The target is a CdiI family contact-dependent growth inhibition immunity protein from Acinetobacter.

Target sequence: MKHVNVYFNSQYIEVTSWNDGGCWLLNLDFEPIKLSTNVKNKILGESIQIALNAGKNIPPENVKNILFSPELDSLMTERDKKLMAEFGYKSKKALFKHMRKVSITYINDTYKISPSHQDGLDYSFTGLSKADEIILPNDATDEELGQAVRLAYEKCTSIY

Starting minibinder: MKIFVEFDNSFTEEQVANTLEIAIKEQVSPENLEKILEKFRLAWKNRRAGRGKLLLTEKDLFGQ

Every structure here is computed rather than measured, and each effect on binding is a prediction drawn from the modelled interface.

The first design carries T19F in the binder's first helix, where the threonine rests against the target's G22 and V63. The mutation is predicted to diminish binding sharply, so the starting design remains the reference, the best so far and the base for further mutations. No reliable bound arrangement emerges. A phenyl ring is probably too large for a spot so close to the target's backbone.

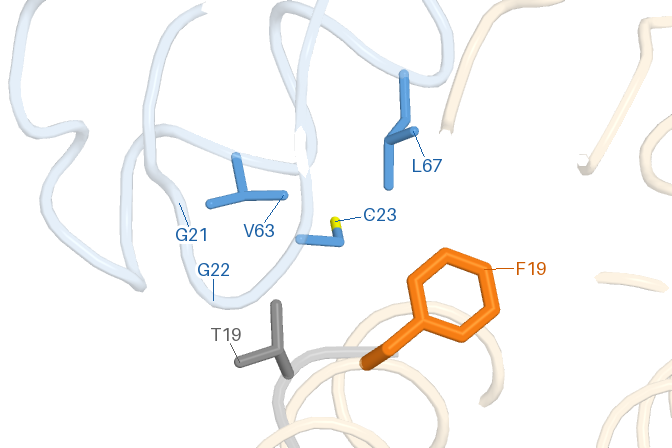
T19F near target G22 and V63, with the old side chain in gray, the new one in orange and target residues in blue. The close-ups each come from a single predicted structure, whose polar contacts are dashed; the text goes by what most predictions agree on, which may be fewer bonds.

Next come two loop mutations together, F11M and R48L. The binder's F11 lies against the target's M1, D20, G22, C23 and W24, while R48 only grazes target H117 and T126 through L128. The pair is predicted to be deleterious. L48 settles on target G127, but M11 loses target M1 and D20. Methionine may cover this patch less well than a broad ring, although the effects of the two mutations cannot be separated.

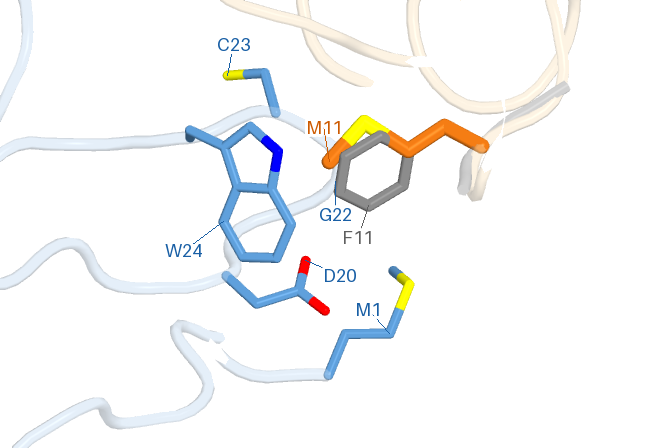
F11M among target M1, D20, G22, C23 and W24.

S10V changes a binder loop serine that touches the target's M1. It is predicted to be strongly deleterious, and the binder can no longer be placed with confidence. Perhaps the loop needs a small polar residue and copes badly with one that branches next to the backbone.

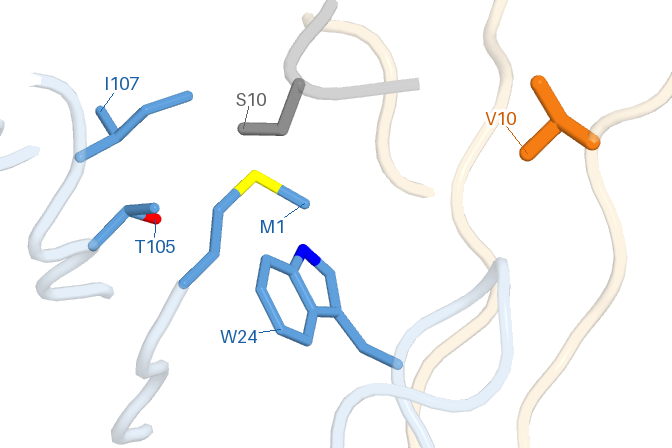
S10V overlaid on the reference pose, with target M1, W24, T105 and I107.

E6K reverses a charge on the binder's first strand. The glutamate hydrogen bonds to target H3 and N5, lies against W18 and W24, pairs its backbone with W24 and forms a salt bridge with K101. The swap is predicted to diminish binding. The lysine makes only glancing contact with target Y7, W18 and Y123. That loss makes chemical sense, since its positive tip cannot accept hydrogen bonds and would be repelled by K101.

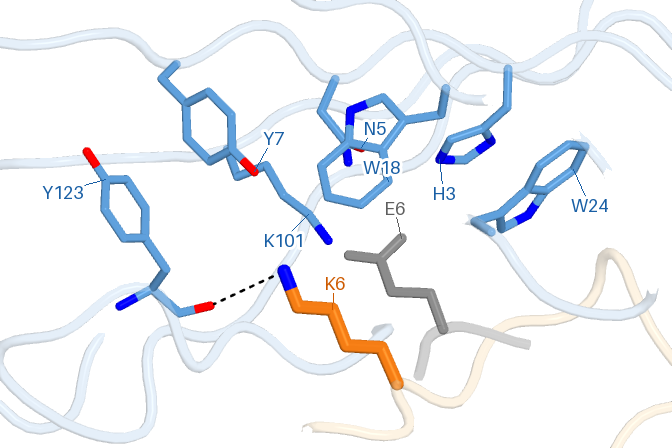
E6K with target H3, N5, W18, W24 and K101.

Back in the first helix, A23F enlarges an alanine that sits against the target's V63 and K64. This design is predicted to diminish binding, and how it would dock is uncertain. The helix likely approaches the target closely here, leaving room for a methyl group but not a ring.

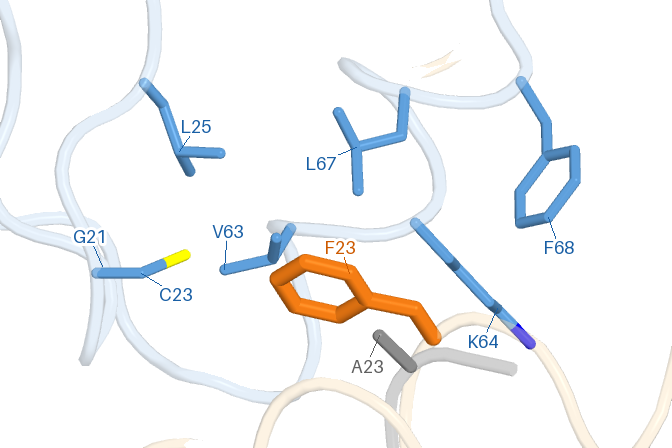
A23F beside target V63, K64, L67 and F68.

A49G removes the methyl group from a binder loop residue that touches target S129. The change is predicted to boost binding, and this design becomes the reference. G49 forms a backbone-to-backbone hydrogen bond with target L128, while the binder's R48 and K53 gain contact with target T126 and S124, respectively. Glycine can adopt backbone angles that other residues find costly, which may let the loop lie closer to the target.

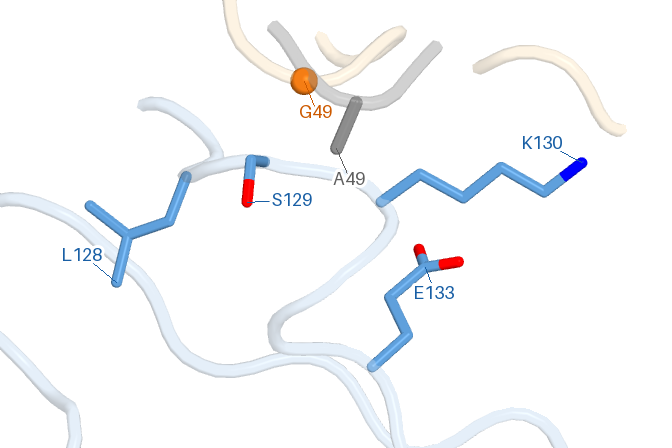
A49G near target L128, S129, K130 and E133.

With G49 in place, I3K and V5E put two charges on the first strand. The binder's I3 normally leans on target L67 and F68, and V5 on target C23. Together the mutations are predicted to diminish binding greatly, and they yield no trustworthy complex. Burying charges against a hydrophobic surface is the likely cost, though either mutation could bear most of it.

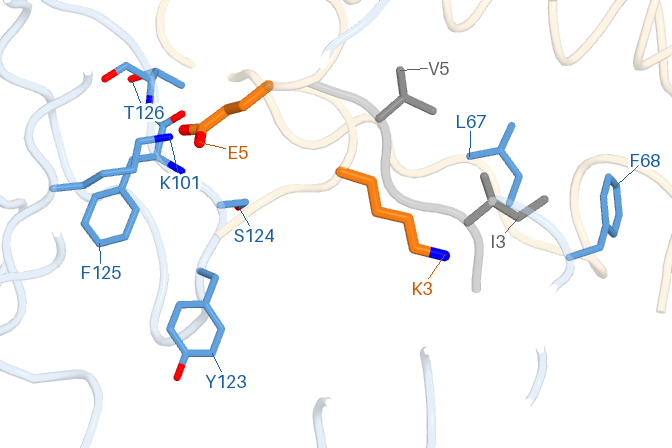
I3K and V5E overlaid on the reference pose, with target residues including L67, F68 and K101.

Between those positions, F4L replaces a binder phenylalanine that contacts target S124. The mutation is predicted to be deleterious. Leucine still reaches S124, so the contacts offer no clear explanation.

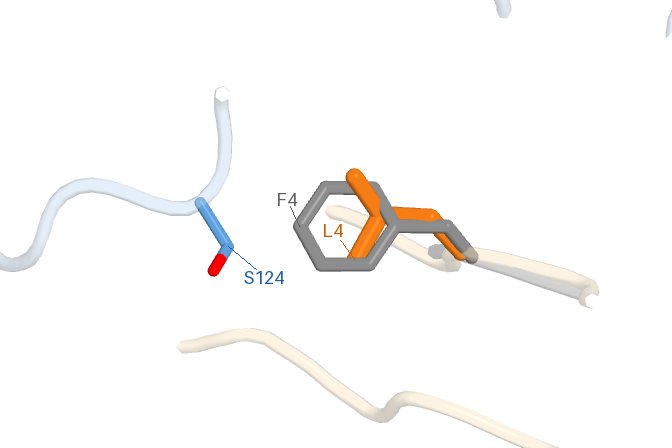
F4L next to target S124.

S10L returns to the loop serine beside the target's M1, this time with leucine. It is predicted to diminish binding. The leucine keeps that contact and adds target I107, a reminder that touching more surface need not help. As with valine, losing serine's small size or its hydroxyl may matter more.

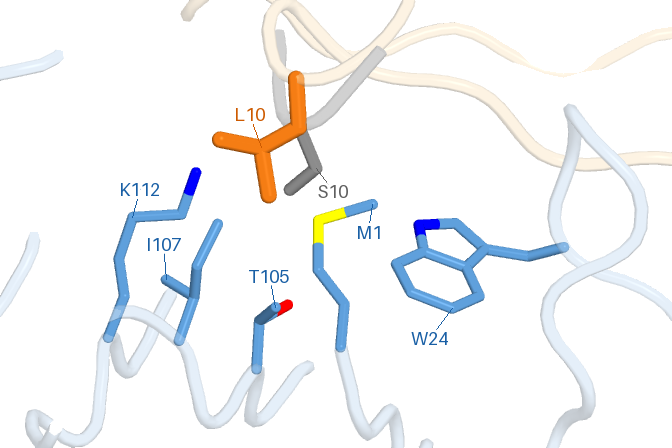
S10L with target M1, W24, T105, I107 and K112.

F4D trades the binder ring that meets target S124 for a short acidic side chain. The trade is predicted to be deleterious. Aspartate loses S124 and just brushes target L67, and the binder's R51 ends up near the like-charged target K112. Lost packing could be responsible, as could aspartate's poor fit in strands.

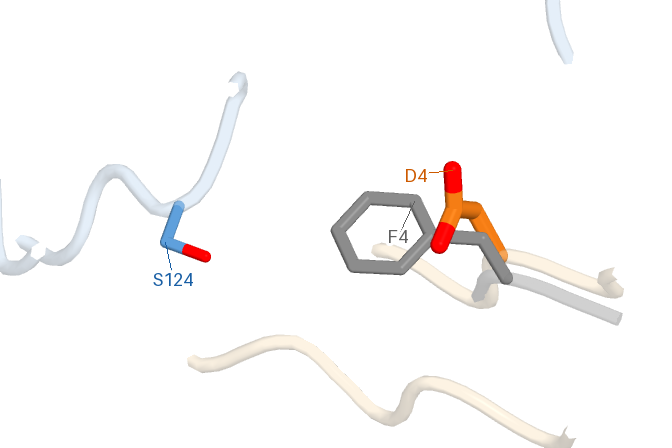
F4D next to target S124.

Another design combines F4L with E26D. In the reference, F4 rests on target S124, and E26, in the first helix, forms a salt bridge with target K64. The combination is predicted to be beneficial, and both mutations join A49G in the new reference. L4 now only skims target Y123, and D26 is at the edge of contact with K64. Elsewhere, the binder's R51 gains a hydrogen bond to target T105 and gives up packing against G127.

Because F4L alone is predicted to be deleterious, E26D appears to make the difference, either independently or in partnership with the leucine. The local contacts do not show why.

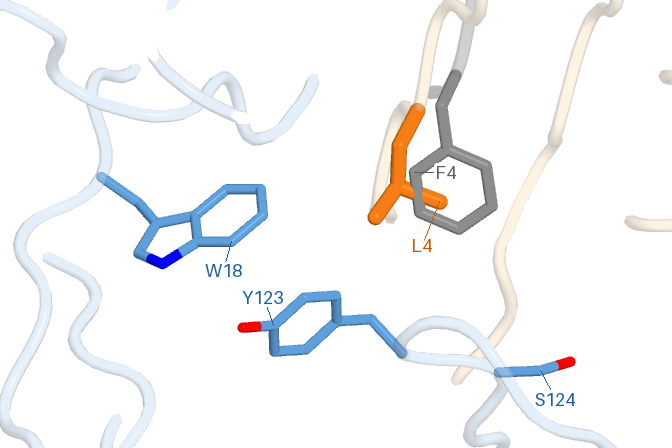
F4L with target W18, Y123 and S124.

R51Q removes a positive charge from the binder's second strand. The arginine hydrogen bonds to target T105 and S114, makes a backbone hydrogen bond to T126 and forms a salt bridge with E133. This mutation is predicted to be highly deleterious. Glutamine is left resting on target G127, and the binder's E6 loses its hydrogen bond to target H3 and its packing with W24. A shorter, neutral side chain probably cannot span arginine's partners or complement E133.

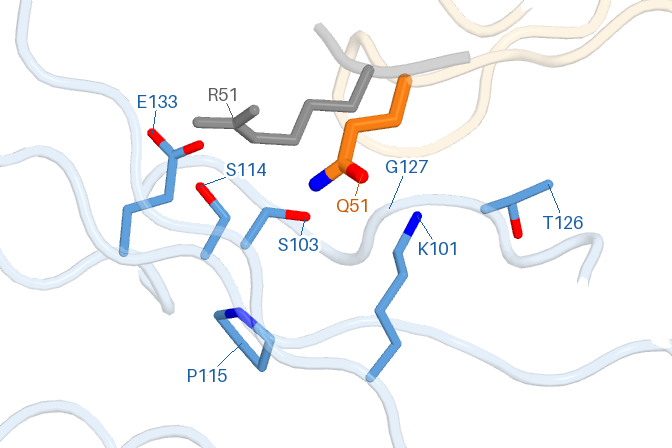
R51Q among target S114, T126, G127 and E133.

S10P and Q27D alter two separate sites, the loop serine at target M1 and a first-helix glutamine that lies against target F68. The design is predicted to diminish binding severely, and its position on the target is unresolved. Proline may distort the loop, and aspartate would bring a charge to an aromatic surface, but neither effect is isolated here.

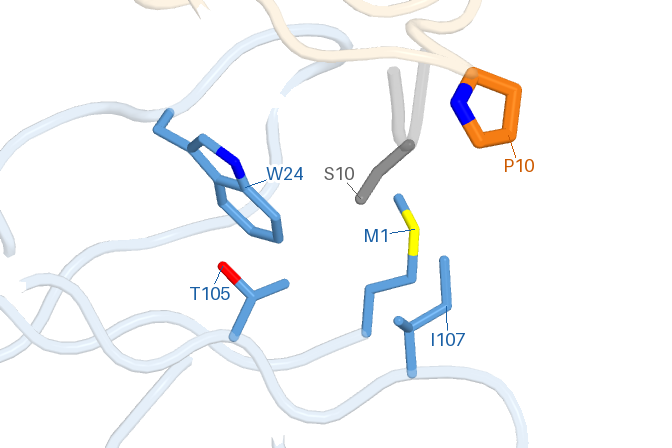
S10P overlaid on the reference pose, with target M1, W24, T105 and I107.

On the second strand, K53Y replaces a lysine that forms a salt bridge with target D119 and contacts S124 and F125. The tyrosine is predicted to boost binding and is carried forward in the reference. It hydrogen bonds to D119, keeps S124 and F125, and adds target T126. The binder's R51 also gains a backbone pairing with target G127, although its K2 loses a salt bridge to target D122. Tyrosine seems to suit this site because its ring offers more packing surface while its hydroxyl still gives D119 a partner.

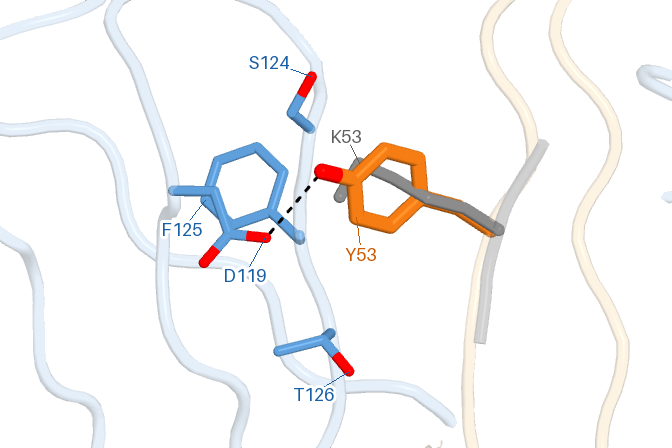
K53Y with target D119, S124, F125 and T126.

R51Q is then made in this new background, where the arginine engages target T105, S114, T126, G127 and E133. It is predicted to diminish binding, though by less than before. Glutamine keeps the backbone hydrogen bond to T126 and touches G127, but the other hydrogen bonds and the salt bridge disappear. Both backgrounds thus suggest that arginine's reach and charge matter.

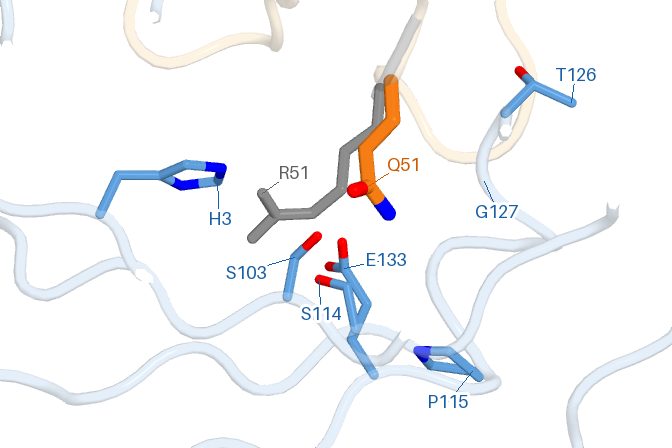
R51Q in the Y53 background, near target S114, T126, G127 and E133.

G49D adds an acidic side chain to the binder glycine whose backbone pairs with target L128. The addition is predicted to be deleterious. Aspartate contacts target S129 and K130 and hydrogen bonds to the K130 backbone, but it loses the L128 pairing and sits close to the negative E133. The binder's R51 also loses its hydrogen bonds to target T105 and G127. Charge repulsion may contribute, and since alanine lacks the L128 pairing too, that bond may depend on having no side chain here.

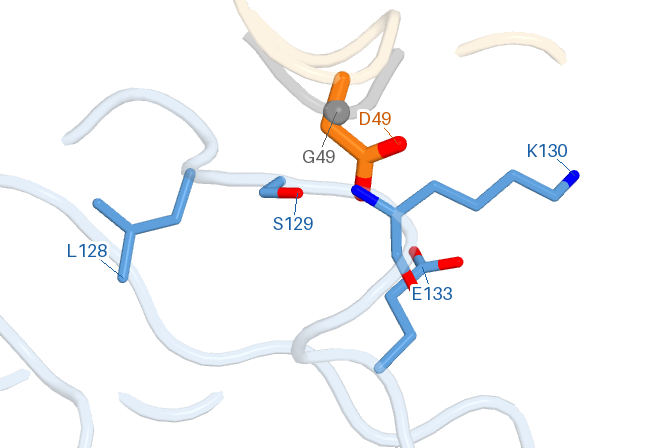
G49D near target L128, S129, K130 and E133.

The best design overall carries F4L, E26D, A49G and K53Y, which together are predicted to boost binding greatly over the start, with a confidently modelled interface.

Final sequence: MKILVEFDNSFTEEQVANTLEIAIKDQVSPENLEKILEKFRLAWKNRRGGRGYLLLTEKDLFGQ

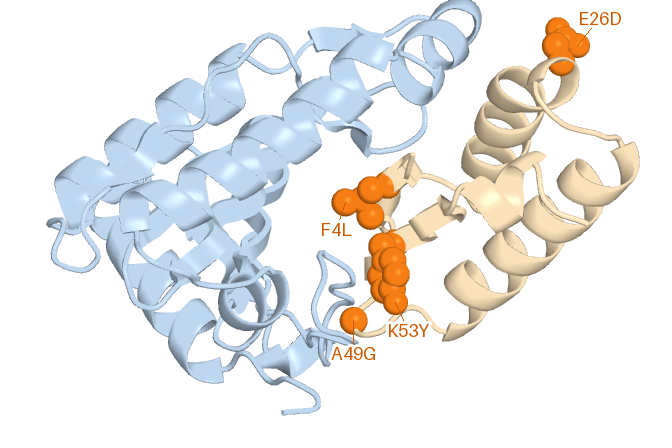
The final complex, with the target in pale blue, the binder in pale orange and side chains that differ from the start as orange spheres.

Against this target, the predictions favor a binder with two charged anchors. Glutamate at position 6 meets the target's H3, N5 and K101 while pairing its backbone with W24, and arginine at 51 links target T105, S114 and E133. Near that arginine, glycine is preferred at 49 for a backbone bond to target L128, and tyrosine at 53 to cover target S124 through T126 while reaching D119.

Hydrophobic packing supports those anchors. The binder's F11 covers the target's G22 to W24 stretch, V5 meets target C23 and L25, and the binder's M1, I3, I24, Q27 and L61 gather around target F68. Small residues are favored at binder positions 19 and 23, facing target V63, and serine at 10. Leucine at 4 is favored only alongside aspartate at 26; in the final model, these pack against target W18 and form a salt bridge with target K64, respectively.

The predictions argue against bulky rings at 19 or 23, hydrophobic replacements at 10, aspartate at 4 or 49, charging positions 3 and 5 together, and reversing the charge at 6 or removing it at 51.